Q: The target is the biotin carboxyl carrier protein subunit of bacterial acetyl-CoA carboxylase: MAENINADMAANVWKILVSPGDVVEEDDTLLILEAMKMEIPVTAEDGGKVLEILVAEGESVAPGQPLFSFESE

The starting nanobody, numbered sequentially, is: QVQLQESGGGLVQAGGSLRLSCAVSGSISLILRTGWYRQAPGKQREFVASISGLGYIDYRDSVKGRFTISRDNAKNTVYLQMNSLKPEDTAVYYCNAEAVEERPRRKPEDYWGQGTQVTVSS

Predicted structure:
Amino acid sequence: MAENINADMAANVWKILVSPGDVVEEDDTLLILEAMKMEIPVTAEDGGKVLEILVAEGESVAPGQPLFSFESE
Amino acid sequence: QVQLQESGGGLVQAGGSLRLSCAVSGSISLILRTGWYRQAPGKQREFVASISGLGYIDYRDSVKGRFTISRDNAKNTVYLQMNSLKPEDTAVYYCNAEAVEERPRRKPEDYWGQGTQVTVSS
Repeated sequence: MAENINADMAANVWKILVSPGDVVEEDDTLLILEAMKMEIPVTAEDGGKVLEILVAEGESVAPGQPLFSFESE
Repeated sequence: QVQLQESGGGLVQAGGSLRLSCAVSGSISLILRTGWYRQAPGKQREFVASISGLGYIDYRDSVKGRFTISRDNAKNTVYLQMNSLKPEDTAVYYCNAEAVEERPRRKPEDYWGQGTQVTVSS
């Protein structure tokens, strides 16, 4: 079942560590956001597959904004 | 395997200077933060300075104005310039890096060097 992984907060996209089609395990880091002068890892809650990357490095994101399309399990 | 190697420690008189270096090597996807901690005998390890991958710098209050952290990204090396050294700066200085390895892509982990002794005599 495909679902989006969304930003929890306003932030800047610093680094994207995955590509479309990548298979990831639980707790793998998908990208790093920057907010409040802190690096904030966004991790996979469950293993699965990255389908699409919906943001770009350097982009500002809002709370609730989709970051990835993701197929868990 | 991620490895951190410190150098530049030694014995120096109070008021003197030392420059520590920490080379970070291995299969690293991203370095989030590098920094320096120190530990004197019988005390807990304490934060000294850090520089983030984004360039944000932080210092322990007691070293502000005397110590300067810097980074050479081409060499994956972080430096600590220590000026106006005092006997209370005597400690083993440890390099630390918070980093994500290339594979598997796991959550950020802390890596530590073996430490380098700094001794400041009166």

A: All structures and binding outcomes here are computed predictions, and none comes from an assay.

Q: The first step is R106→L/P108→E, in the binder's CDR3. R106's backbone hydrogen-bonds to target T29, and P108 rests against target P41. How well does the variant bind?

A: It is predicted to bind better than before, so it becomes the parent. L106 lies against target D28 and makes two backbone hydrogen bonds with T29, while E108 only grazes the target. Binder V100 gains contact with target L17 and T29, and binder R103 with target D22. The loop may sit more snugly, though neither mutation can be credited alone.

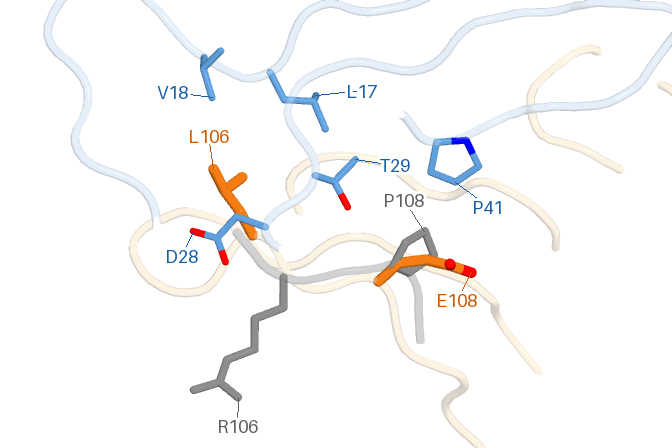
R106→L/P108→E near target D28, T29 and P41, with old side chains gray, new ones orange and target residues blue. Each close-up shows one of several predicted models, with close polar atoms joined by dashes; the description keeps to bonds found in a majority of the models.

Q: In the binder's CDR1, L30 nestles against target W14, K15 and L17, while L106 in CDR3 holds target D28 and T29. True or false: L30→G/L106→R binds about as well as the parent?

A: False; it is predicted to bind far worse, with no reliable placement on the target. The starting design accommodates R106, so I suspect the loss of L30's hydrophobic side chain.

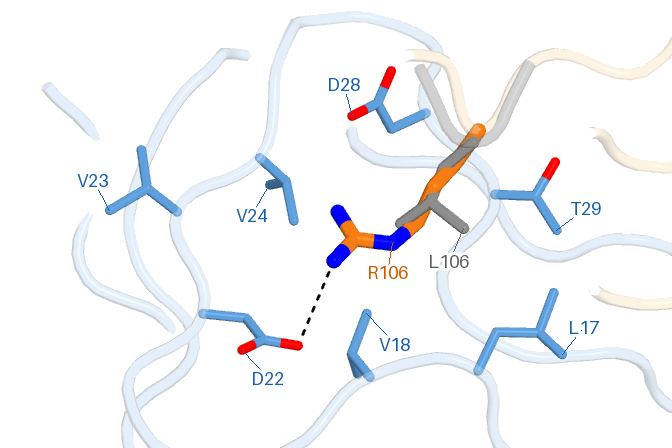
L106→R near target D28 and T29.

Q: Binder L32 touches target I32, and S52 in CDR2 hydrogen-bonds to target E39. Is L32→F/S52→I an improvement or a regression?

A: A predicted regression. F32 reaches target E39 and P41 as well, but I52 cannot hydrogen-bond through its side chain, and binder R33 loses its salt bridge to E39. Surrounding that carboxylate with nonpolar groups is plausibly costly.

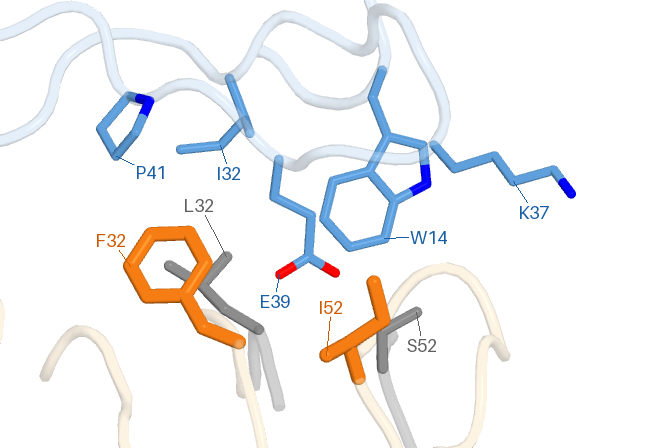
L32→F/S52→I near target I32, E39 and P41.

Q: How well does the binder do with L30→F alone, replacing the leucine against target W14, K15 and L17?

A: Less well than before, by the predictions. F30 keeps W14 and K15 but trades L17 for target I32. The flat ring may suit this patch less well than a branched chain.

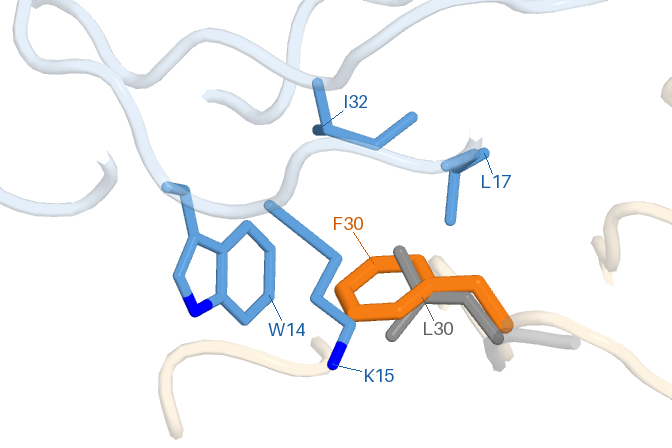
L30→F among target W14, K15, L17 and I32.

Q: Binder S29 grazes target L17, and R103 makes a salt bridge with target D22 and a hydrogen bond to target V23's backbone. Does S29→H/R103→E leave binding about equal?

A: No, predicted binding is worse. H29 settles against L17, but E103 finds no lasting partner. Reversing the charge opposite D22 likely outweighs any gain.

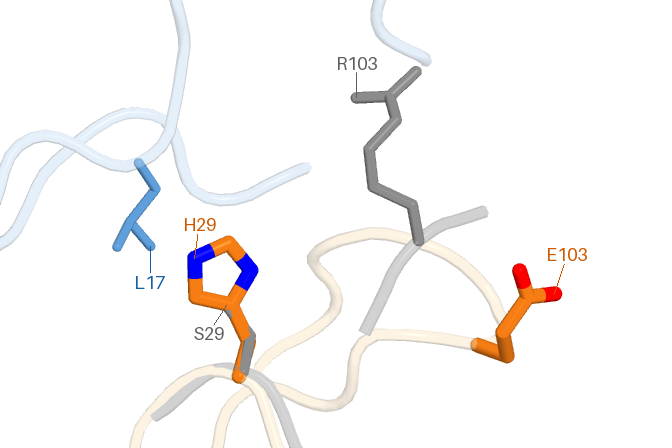
S29→H/R103→E with target L17, the old binder overlaid on the new pose.

Q: L54 in CDR2 lies against target W14, E34 and E39, its backbone hydrogen-bonding to E39. Is L54→S a gain or a loss?

A: Neither; it is predicted to perform on par, and the parent stays. S54 loses E34 but adds a hydrogen bond to E39, which may offset the reduced packing.

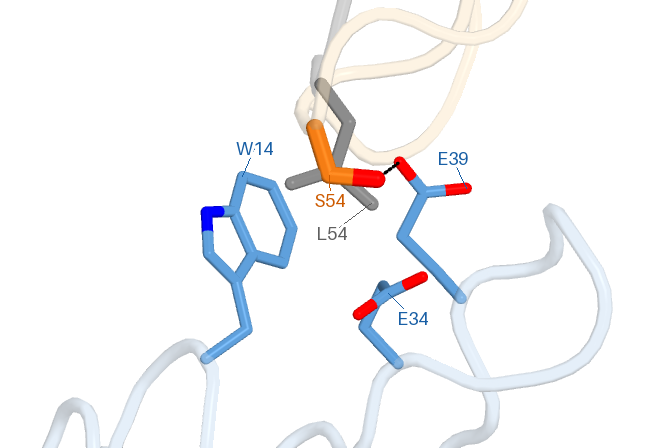
L54→S beside target W14, E34 and E39.

Q: Binder V100 sits against target L17 and T29, and R105 brushes target D28. How does V100→T/R105→E fare?

A: It is predicted to bind less well than the parent. T100 hardly reaches L17, E105 lands near the like-charged target E25, and binder R103 loses some contacts. Weaker packing and repulsion could both contribute.

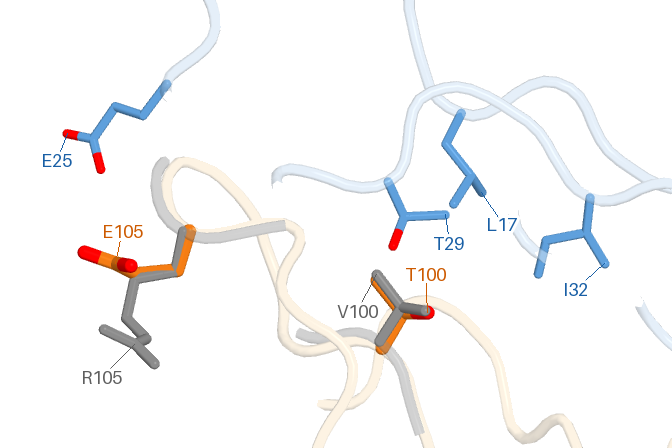
V100→T/R105→E near target L17, E25 and T29.

Q: S29→L replaces the binder serine that grazes target L17. True or false: variant and parent bind about equally?

A: False; the variant is predicted to bind better and becomes the parent. L29 packs against L17, and this hydrophobic pairing probably explains the gain, even though binder R103 loses its packing on target D22 and its bond to target V23.

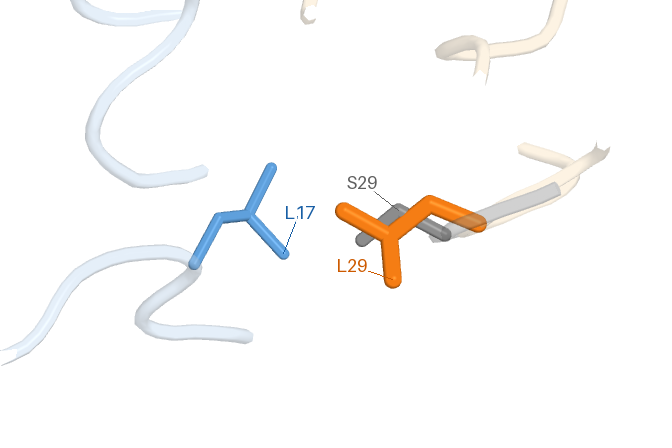
S29→L beside target L17.

Q: Binder L29 now covers target L17, and G53's backbone hydrogen-bonds to target E39. Is L29→S/G53→Y an improvement or a regression?

A: A large predicted regression, with no dependable binding pose. S29 merely restores the previous parent's residue, which points to Y53. There is probably no room for its ring where the backbone approaches E39.

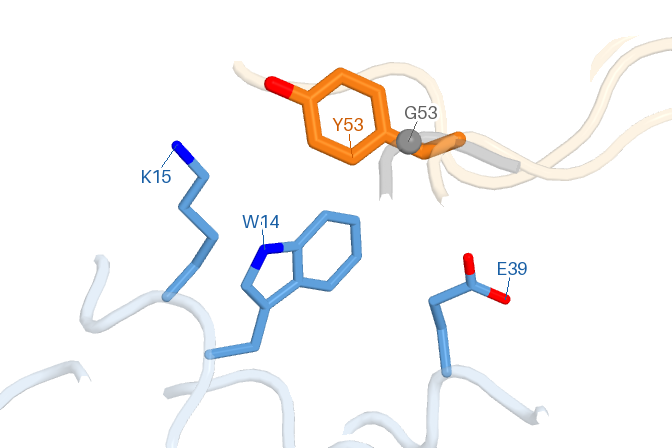
G53→Y near target W14, K15 and E39.

Q: Binder L54 contacts target W14, E34 and E39, and V100 contacts target L17 and T29. How well does L54→Y/V100→T bind?

A: It is expected to bind far less well. Y54 keeps the same neighbors, T100 again slips from L17, and binder K107 loses a salt bridge to target E25. With contacts also gained elsewhere, the size of the drop is not well explained.

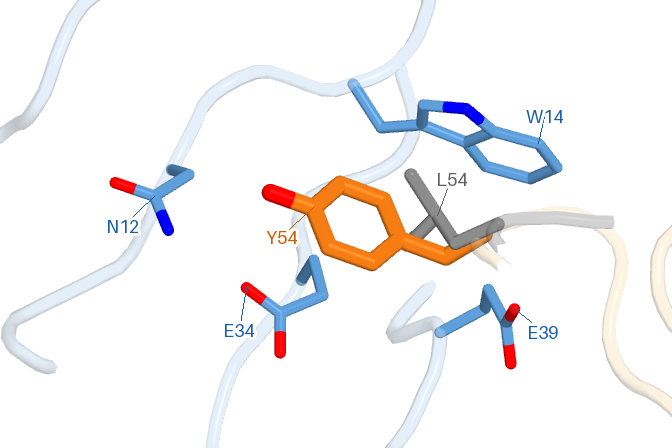
L54→Y near target N12, W14, E34 and E39.

Q: Binder S52 hydrogen-bonds to target E39, while Y56 hydrogen-bonds to target E34 and lies against it and K37. Does S52→V/Y56→L match the parent?

A: No, it is predicted to bind far worse. Both hydrogen bonds vanish, L56 scarcely reaches K37, and binder R33 again loses its salt bridge to E39. These target glutamates appear to need polar partners.

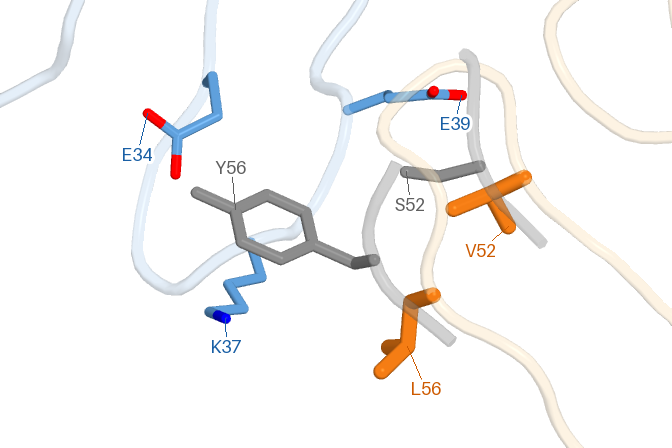
S52→V/Y56→L near target E34, K37 and E39.

Q: Binder R103 still forms a salt bridge with target D22. Does R103→I help or hurt?

A: It is predicted to hurt. I103 makes no stable contact, so losing the charge pair is the likely cause.

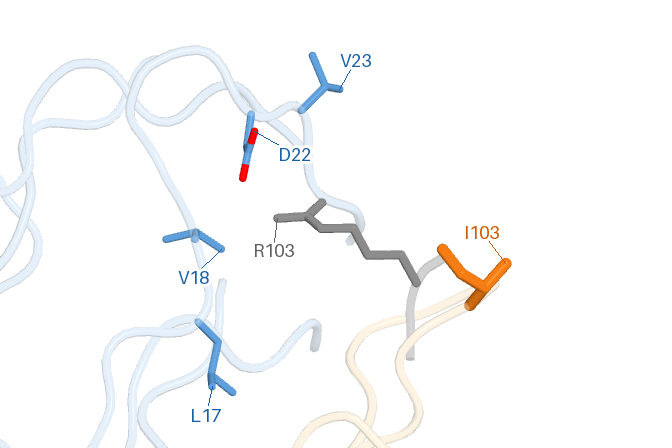
R103→I near target L17, V18, D22 and V23.

Q: And how well does R103→N bind, with a polar residue replacing that partner of target D22?

A: Its modelled binding is weaker than the parent's. N103 also stays out of contact, and binder Y56 loses its packing on target E34. Polarity alone seems unable to replace arginine's reach and charge.

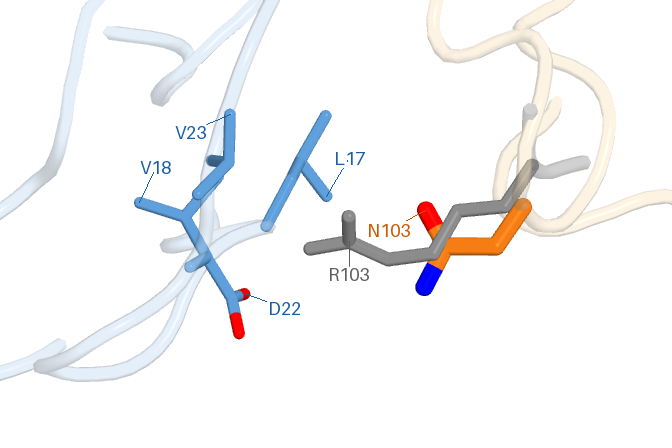
R103→N near target L17, V18, D22 and V23.

Q: E98 and A99 in CDR3 have no lasting contact with the target. True or false: E98→N/A99→L binds about as well as the parent?

A: False; predicted binding improves, making this the parent. Neither new residue engages the target, though binder E108 now leans on target P41. Contacts explain little here; the loop may be better supported, or shedding a negative charge may suit this acidic target.

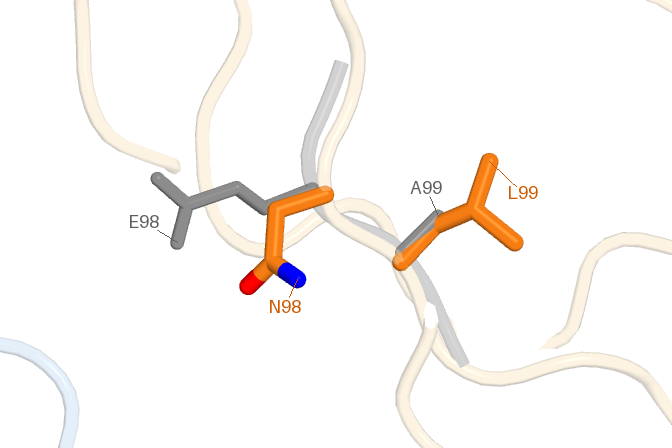
E98→N/A99→L, with no target residue close enough to draw.

Q: E102 and E109 in CDR3 also lack stable target contacts. Is E102→D/E109→R an improvement or a regression?

A: A predicted improvement, and it is carried forward. D102 and R109 stay clear of the target too. The more positive net charge might help, but contacts do not account for the result.

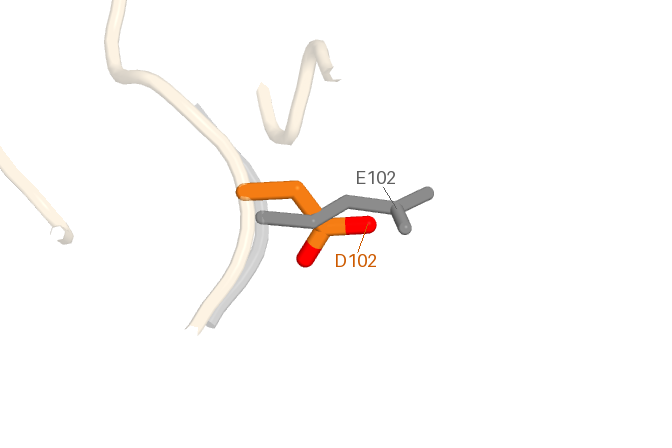
E102→D, with no target residue close enough to draw.

Q: Binder I31 brushes target W14, and Y56 hydrogen-bonds to target E34 while lying against E34 and K37. How well does I31→L/Y56→Q bind?

A: It is predicted to bind far less well, so the parent stays. L31 still only brushes W14, but Q56 loses E34 and hardly meets K37, and binder R33 loses a hydrogen bond to K37's backbone. Losing the tyrosine is the likelier cause.

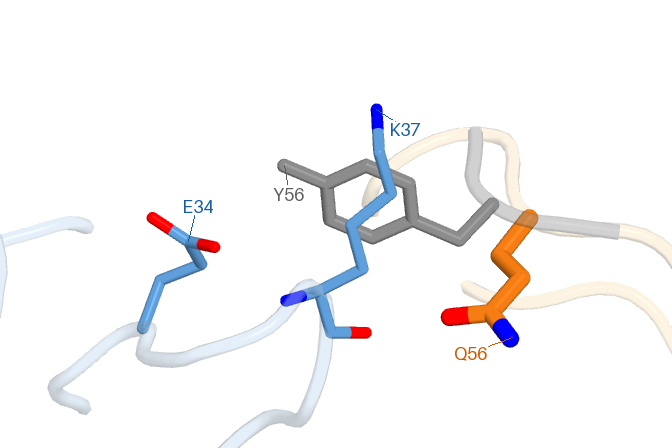
Y56→Q near target E34 and K37.

Q: Which design is best overall?

A: The one carrying S29→L/E98→N/A99→L/E102→D/R106→L/P108→E/E109→R. It has a confidently modelled interface and is predicted to bind far better than the start. Its sequence is: QVQLQESGGGLVQAGGSLRLSCAVSGSILLILRTGWYRQAPGKQREFVASISGLGYIDYRDSVKGRFTISRDNAKNTVYLQMNSLKPEDTAVYYCNANLVEDRPRLKERDYWGQGTQVTVSS

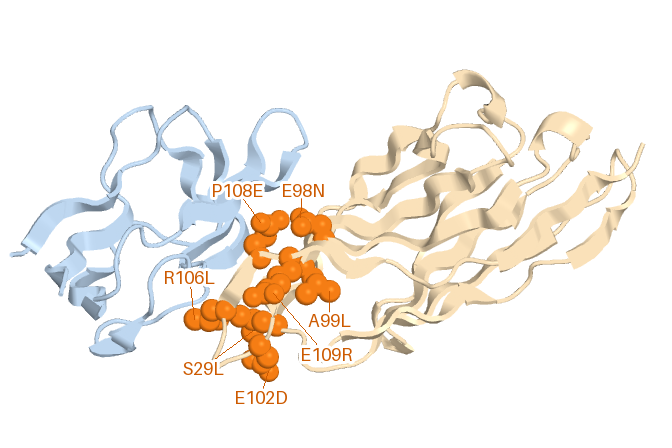
The final complex, with the target pale blue, the binder pale orange and side chains that differ from the start as orange spheres.

Q: What does this target want from a binder?

A: The predictions favor aliphatic side chains on its hydrophobic patch: binder L29 and V100 on target L17, L30 on target W14 and K15, and L32 on target I32.

Around its acidic residues, they favor hydrogen-bond donors and positive charges. Binder R33, S52 and the G53 backbone hold target E39, Y56 spans target E34 and K37, R103 pairs with target D22, and K107 with target E25 and D28. Binder L106 adds backbone bonds to target T29, and position 54 accepts leucine or serine.

They disfavor phenylalanine at binder position 30 and replacing R103. Judging only from paired mutations, they also argue against glycine at 30, nonpolar residues at 52, bulk at 53, losing Y56, threonine at 100 and an acidic residue facing target E25.